The target is an HPr family phosphocarrier protein from Planctomycetales: MSEESARADVVVSNPHGLHLRPAYLLAGVAEKFHSKVELIKDGERVDAKSILSIAGLGAECGTKLQIAAKGADAQAAVNALLDLFEKELNREPKEGDSSTEEALRGAPESLD

The starting design is an 88-residue minibinder: SPLAKLERQYVSVLRAAEEYFRALAAQPNPDPDDLDELKGIVRFIRRRARRHLRRVRADTAESRRLVRTVRRVLRDLQALLRQIEAAQ

A model of the two together, with the target as the first chain:
Amino acid sequence: MSEESARADVVVSNPHGLHLRPAYLLAGVAEKFHSKVELIKDGERVDAKSILSIAGLGAECGTKLQIAAKGADAQAAVNALLDLFEKELNREPKEGDSSTEEALRGAPESLD
Amino acid sequence: SPLAKLERQYVSVLRAAEEYFRALAAQPNPDPDDLDELKGIVRFIRRRARRHLRRVRADTAESRRLVRTVRRVLRDLQALLRQIEAAQ
């Protein structure tokens, strides 16, 4: 059995971290690939095709992540996610109402 | 527990989507592209939740609780989609 494996390191540079919208964009790109794709933060592995898992990762600006993929299109998947991190997540969020930015970040996992 | 974590994740993304809509709806002239993107996000979550329900076996108290939570989240996501559409 010959399956491709690929990995890459990335630093979250989005000013507001991997909140709902970036999680949606990442999961949407990852779903296009047949490979199993994961994001890894401090040993915690999450399904990169799951908006739930990505948003719940708590990856703020400056967080180091690893992208890992295994499957027939693993390198292509890693390259596509890297590209998204570099292009989409480096763009400033649209400056608008500051309450919108607060809502997008969501409540902390403090269970308030 | 992994199932309890998953329940919290579903509730959390639903709340985040609802808060995002409230923030957009509070603007004098919400950007239609932002409303369209939020619809996409809500549909994406709904699709994931539906896929999960098709695969889950509800054979323990904990897994049955998860199914109930996901069904509630699905109802609330559909209601949110209707609210977004009404705002357009």

The binder meets the target mainly through two helices. On helix 1, Gln9, Tyr10 and Val13 surround target Leu52, and Lys5 pairs with target Glu44. Helix 2 runs from Glu37 to Arg48, across a site that includes target Leu20, Arg21, Tyr24, Ser50 and Ile51. All structures and binding effects here are computed, not measured. Each candidate is compared with the parent, the best design up to that point.

Q: If we swap in p.Phe44Trp, does the binder hold the target any differently?

A: Yes, its predicted hold is far weaker. Phe44, on helix 2, lies against target Tyr24, Ala27, Gly28, Glu31 and Ile51. Tryptophan keeps Tyr24 and Ile51 and reaches Ser50, but gives up the rest, and binder Ile45 also loses Ile51. The larger ring probably cannot settle into the same space.

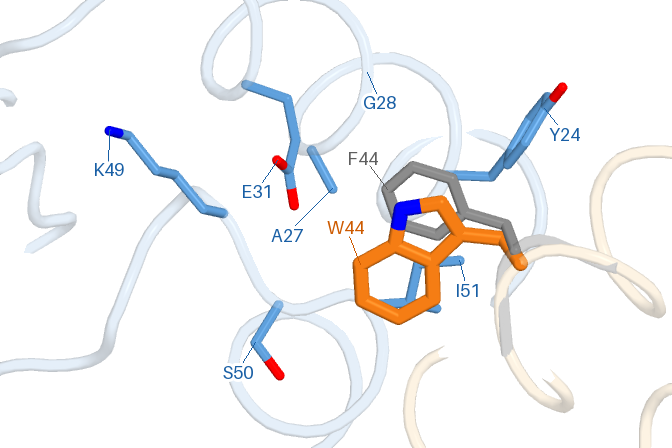
p.Phe44Trp near target Tyr24, Ala27 and Ile51, with the old side chain gray, the new one orange and target residues blue. Each close-up shows one of several predicted models, with close polar atoms joined by dashes; the text follows the consensus of the predictions, so the two can differ.

Q: Would you expect p.Gln9Arg to destabilise the complex?

A: Yes, the complex is predicted to be greatly destabilised. Gln9, on helix 1, rests against target Leu52. Arginine is longer and positively charged, and with it the binder has no reliable placement, so the contacts cannot tell us why.

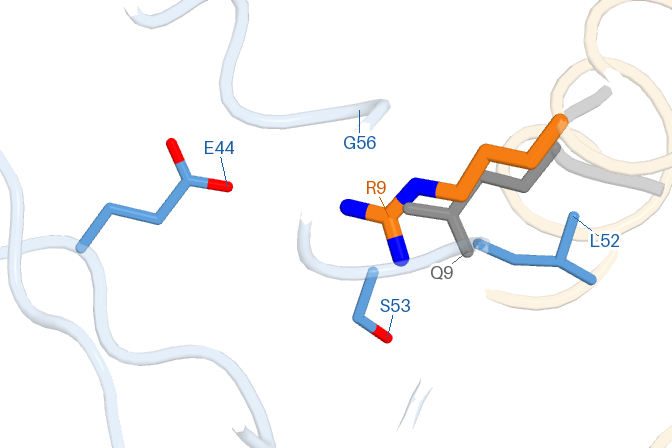
p.Gln9Arg with target Glu44, Leu52 and Gly56.

Q: Is the p.Ile41Leu candidate a weaker or stronger partner for the target?

A: Far weaker, by prediction. Ile41, on helix 2, nestles against target Leu20 and Tyr24, whereas the leucine version finds no convincing docking position. The two side chains match in size and hydrophobicity but branch differently, which suggests that shape matters here.

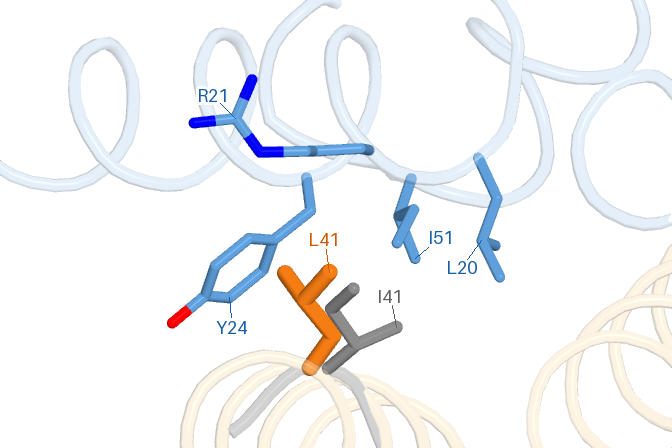
p.Ile41Leu laid onto the parent's pose, near target Leu20 and Tyr24.

Q: Would p.Glu37Asn be a step backward for this binder?

A: Yes, predicted binding worsens sharply. Glu37, on helix 2, lies along target Arg21 and forms a salt bridge with it. Asparagine is shorter and neutral, and the binding arrangement becomes uncertain. The charge pair may help anchor this end of the helix.

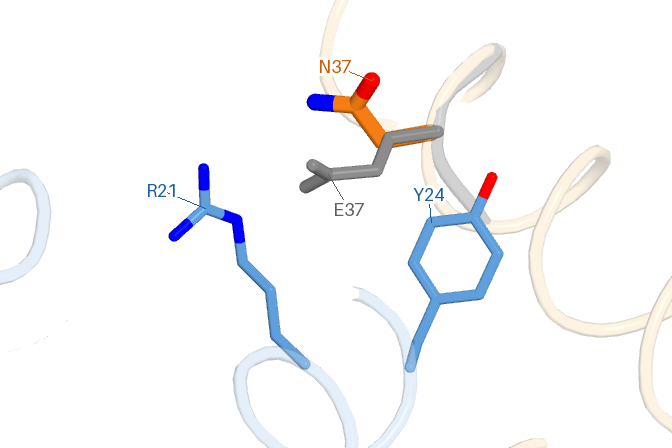
p.Glu37Asn laid onto the parent's pose, near target Arg21 and Tyr24.

Q: Does p.Gln9Met change the binder's hold on the target?

A: Yes, the modelled hold is far poorer. Methionine replaces the amide beside target Leu52 with a flexible, nonpolar chain. That might seem a good match for leucine, yet no dependable pose emerges, leaving the cause open.

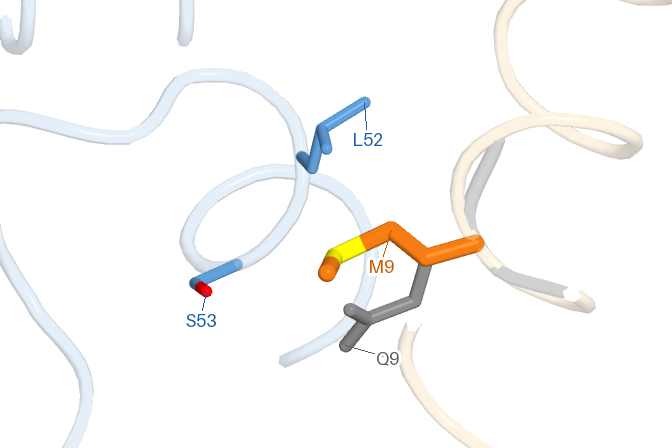
p.Gln9Met laid onto the parent's pose, near target Leu52 and Ser53.

Q: Would you expect p.Glu19Ile to destabilise the complex?

A: Yes, the computed complex is less stable. Glu19, on helix 1, only grazes target Ala103, near the target's C-terminus. Isoleucine makes fuller contact with that alanine, so the contacts do not account for the decline.

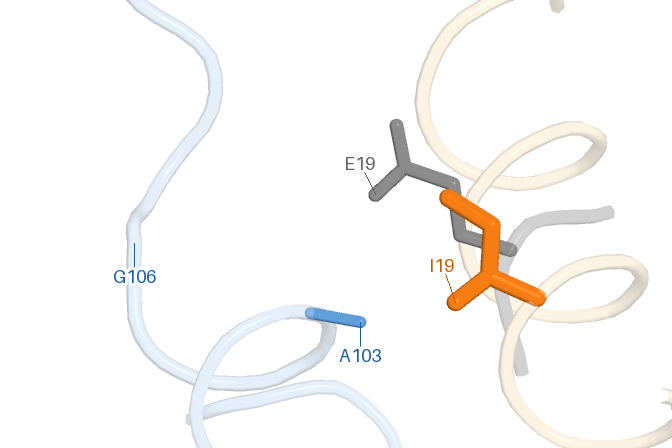
p.Glu19Ile with target Ala103 and Gly106.

Q: Does p.Ala16Glu make a weaker or stronger partner?

A: Stronger, the prediction indicates. Ala16, on helix 1, scarcely reaches target Leu20. Glutamate lies against that leucine and hydrogen-bonds to its backbone. Leu20 sits at the start of a helix, where exposed backbone NH groups suit a carboxylate, which may explain the gain. This candidate becomes the parent.

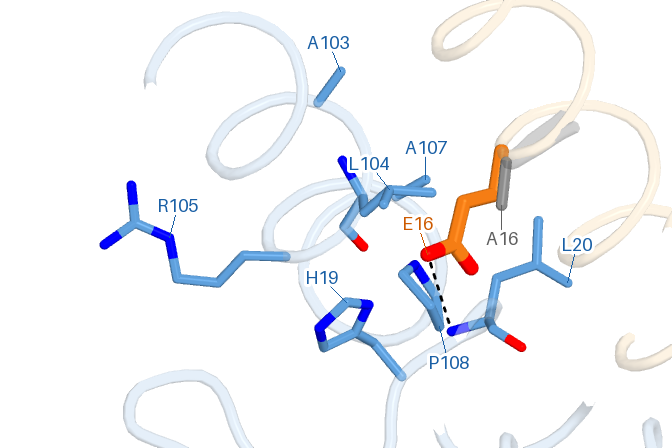
p.Ala16Glu with target His19 and Leu20.

Q: With Glu16 in place, would p.Gln9Arg be a step backward?

A: Yes, predicted binding worsens. This time the binder does dock, and arginine leans on target Leu52 as glutamine does. It brings a charge but gains no steady partner, and the contacts offer no clear cause for the loss.

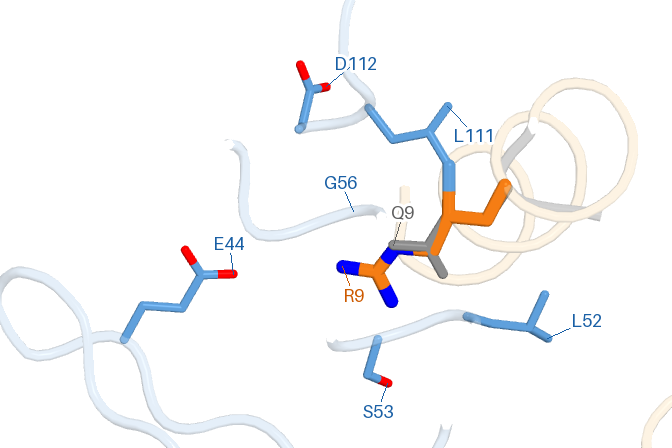
p.Gln9Arg with target Glu44, Leu52 and Ser53.

Q: If we swap in p.Gln9Leu, does the binder hold on any differently?

A: Yes, it is predicted to lose some hold. Leucine keeps the contact with target Leu52 that glutamine makes. Taken with methionine, this suggests that a greasier side chain at position 9 is not enough to improve the fit.

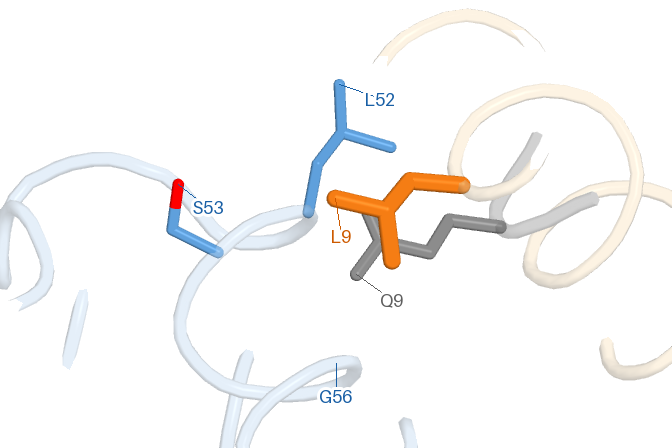
p.Gln9Leu with target Leu52, Ser53 and Gly56.

Q: Would you expect p.Leu6Met to destabilise the complex?

A: No, predicted stability stays about the same. Leu6, on helix 1, just brushes target Leu52, and methionine makes no lasting contact. The binder shifts, and its Arg48 loses a hydrogen bond to the backbone of target Lys49. Neither contact seems to count for much, and the parent stays.

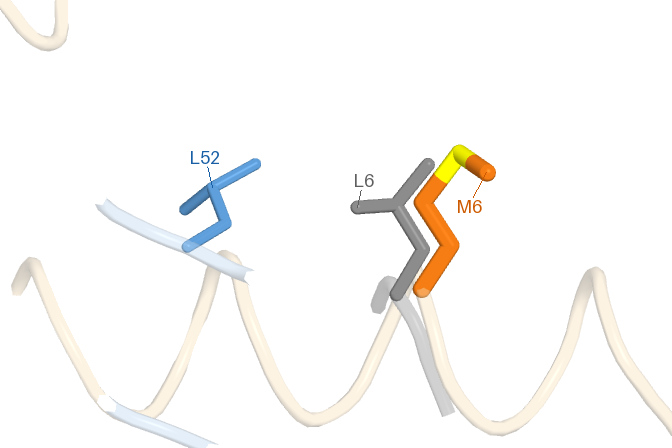
p.Leu6Met beside target Leu52.

Q: Is the p.Gln9Tyr candidate a weaker or stronger partner?

A: Much weaker, as modelled. A rigid aromatic ring replaces the glutamine next to target Leu52, and the binder can no longer be placed with confidence. Bulk alone is an incomplete explanation, since the smaller leucine also falls short.

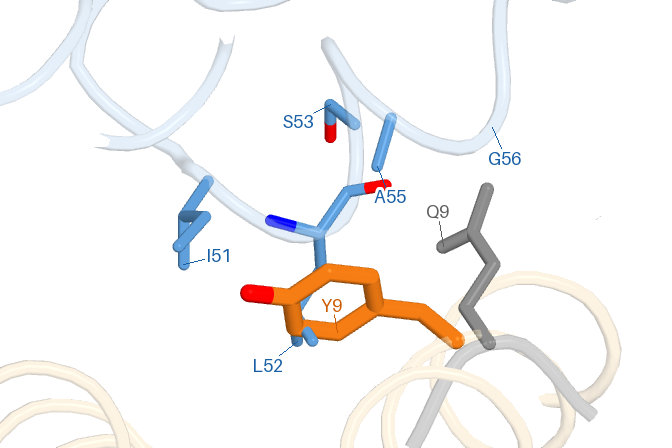
p.Gln9Tyr laid onto the parent's pose, near target Leu52, Ala55 and Gly56.

Q: Would p.Arg48Glu be a step backward?

A: No, it is a large predicted step forward. Arg48, on helix 2, touches target Ser50 and hydrogen-bonds to the backbone of target Lys49. Glutamate instead hydrogen-bonds to Ser50 and the Ile51 backbone while lying against Ser50 and Leu52. Ile51 begins another target helix, so an acid probably caps its free NH groups, as arginine cannot. The binder shifts, bringing its Gln9 against target Gly56. This candidate becomes the parent, keeping Glu16.

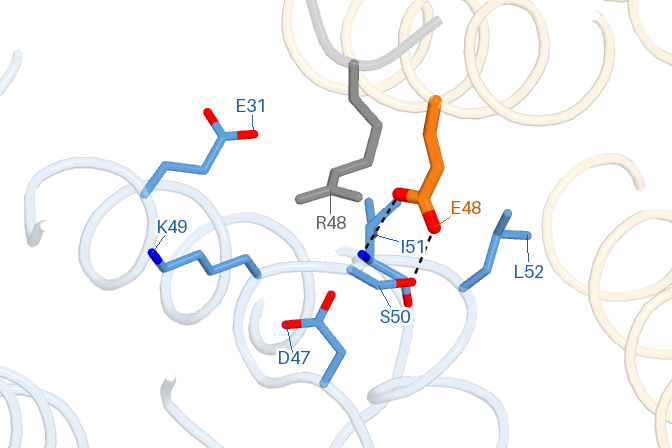
p.Arg48Glu with target Lys49, Ser50, Ile51 and Leu52.

Q: Does p.Glu19Arg change how the binder holds on?

A: Not really; the predicted hold is much as before. In this parent, Glu19 has no persistent target contact. The pose moves, and arginine skims target Ala103, Gly106 and Ala107, apparently too lightly to matter. The edit is not kept.

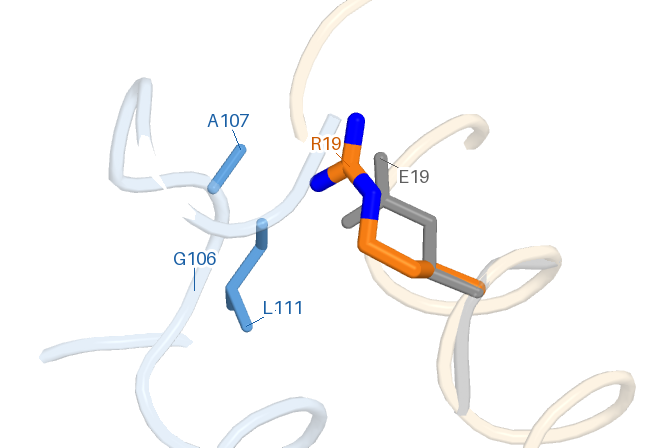
p.Glu19Arg near target Gly106 and Ala107, with the parent laid onto the new pose.

Q: Would you expect p.Lys39Met to destabilise the complex?

A: No, computed stability is about unchanged. Position 39 is on helix 2, but neither lysine nor methionine engages the target steadily. Although the binder moves, removing this charge seems unimportant to the interface, and the parent stays.

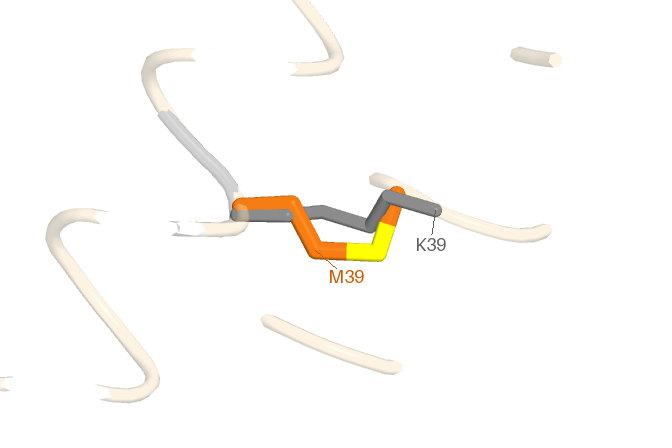
p.Lys39Met with the parent laid onto the new pose and no target residue close enough to draw.

Q: Does p.Glu48Ser make a weaker or stronger partner?

A: Weaker, in the prediction. Glutamate's hydrogen bonds to target Ser50 and the Ile51 backbone disappear, and serine makes only glancing contact with Ile51 and Leu52. The earlier gain therefore seems to need glutamate's reach or charge, beyond simply removing arginine.

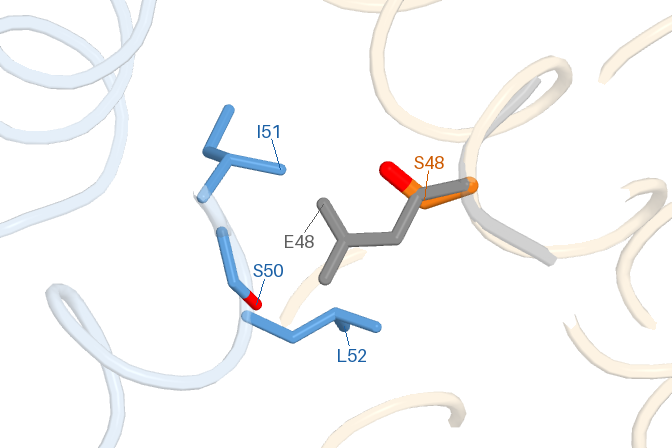
p.Glu48Ser with target Ser50, Ile51 and Leu52.

Q: With both Glu16 and Glu48 in place, would p.Gln9Arg be a step backward?

A: No, in predicted binding it is more like standing still. Gln9 now sits against target Gly56. Arginine keeps that contact and, with a shift in pose, forms a salt bridge to target Glu44, for no net gain. An edit that hurts earlier parents is tolerated here, perhaps because position 9 has different surroundings. Glutamine stays.

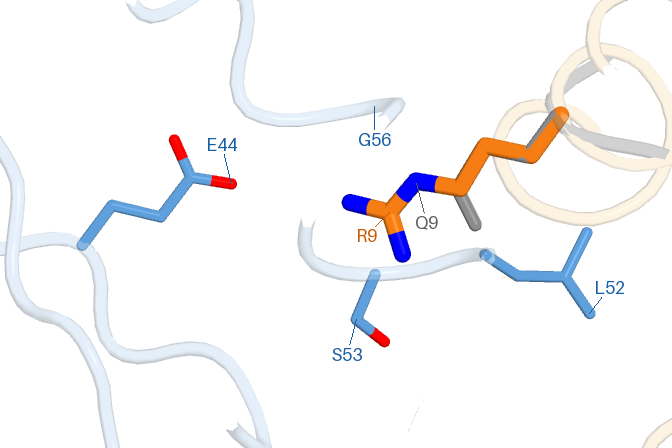
p.Gln9Arg near target Glu44 and Gly56, with the parent laid onto the new pose.

The best design overall carries p.Ala16Glu and p.Arg48Glu, has a confidently modelled interface and is predicted to bind far better than the start: SPLAKLERQYVSVLREAEEYFRALAAQPNPDPDDLDELKGIVRFIRREARRHLRRVRADTAESRRLVRTVRRVLRDLQALLRQIEAAQ

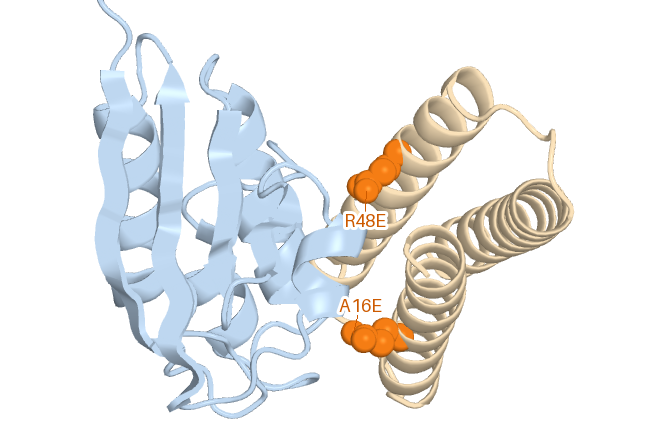
The whole final complex, with the target pale blue, the binder pale orange and the side chains changed from the start as orange spheres.

For this target, the predictions favor acids that can reach the starts of its helices: binder Glu16 at the Leu20 backbone and, above all, binder Glu48 at Ser50 and the Ile51 backbone. They also favor binder Glu37 opposite target Arg21, and a closely fitted hydrophobic center, with binder Ile41 on target Leu20 and Tyr24 and binder Phe44 among target Tyr24, Ala27, Glu31 and Ile51.

Binder Tyr10, Val13 and Ile45 add nonpolar contacts around target Leu20, Ile51 and Leu52, while binder Lys5 and Arg47 form salt bridges with target Glu44 and Glu31. None of these binder positions is varied, so their individual worth is unknown.

The predictions argue against a larger ring at binder position 44, leucine at 41, a short neutral side chain at 37 or 48, arginine at 48 and isoleucine at 19. At position 9, nothing tried beats glutamine, and methionine, leucine and tyrosine all do worse. The edits at positions 6, 19 and 39, which have little hold on the target, bring no predicted gain.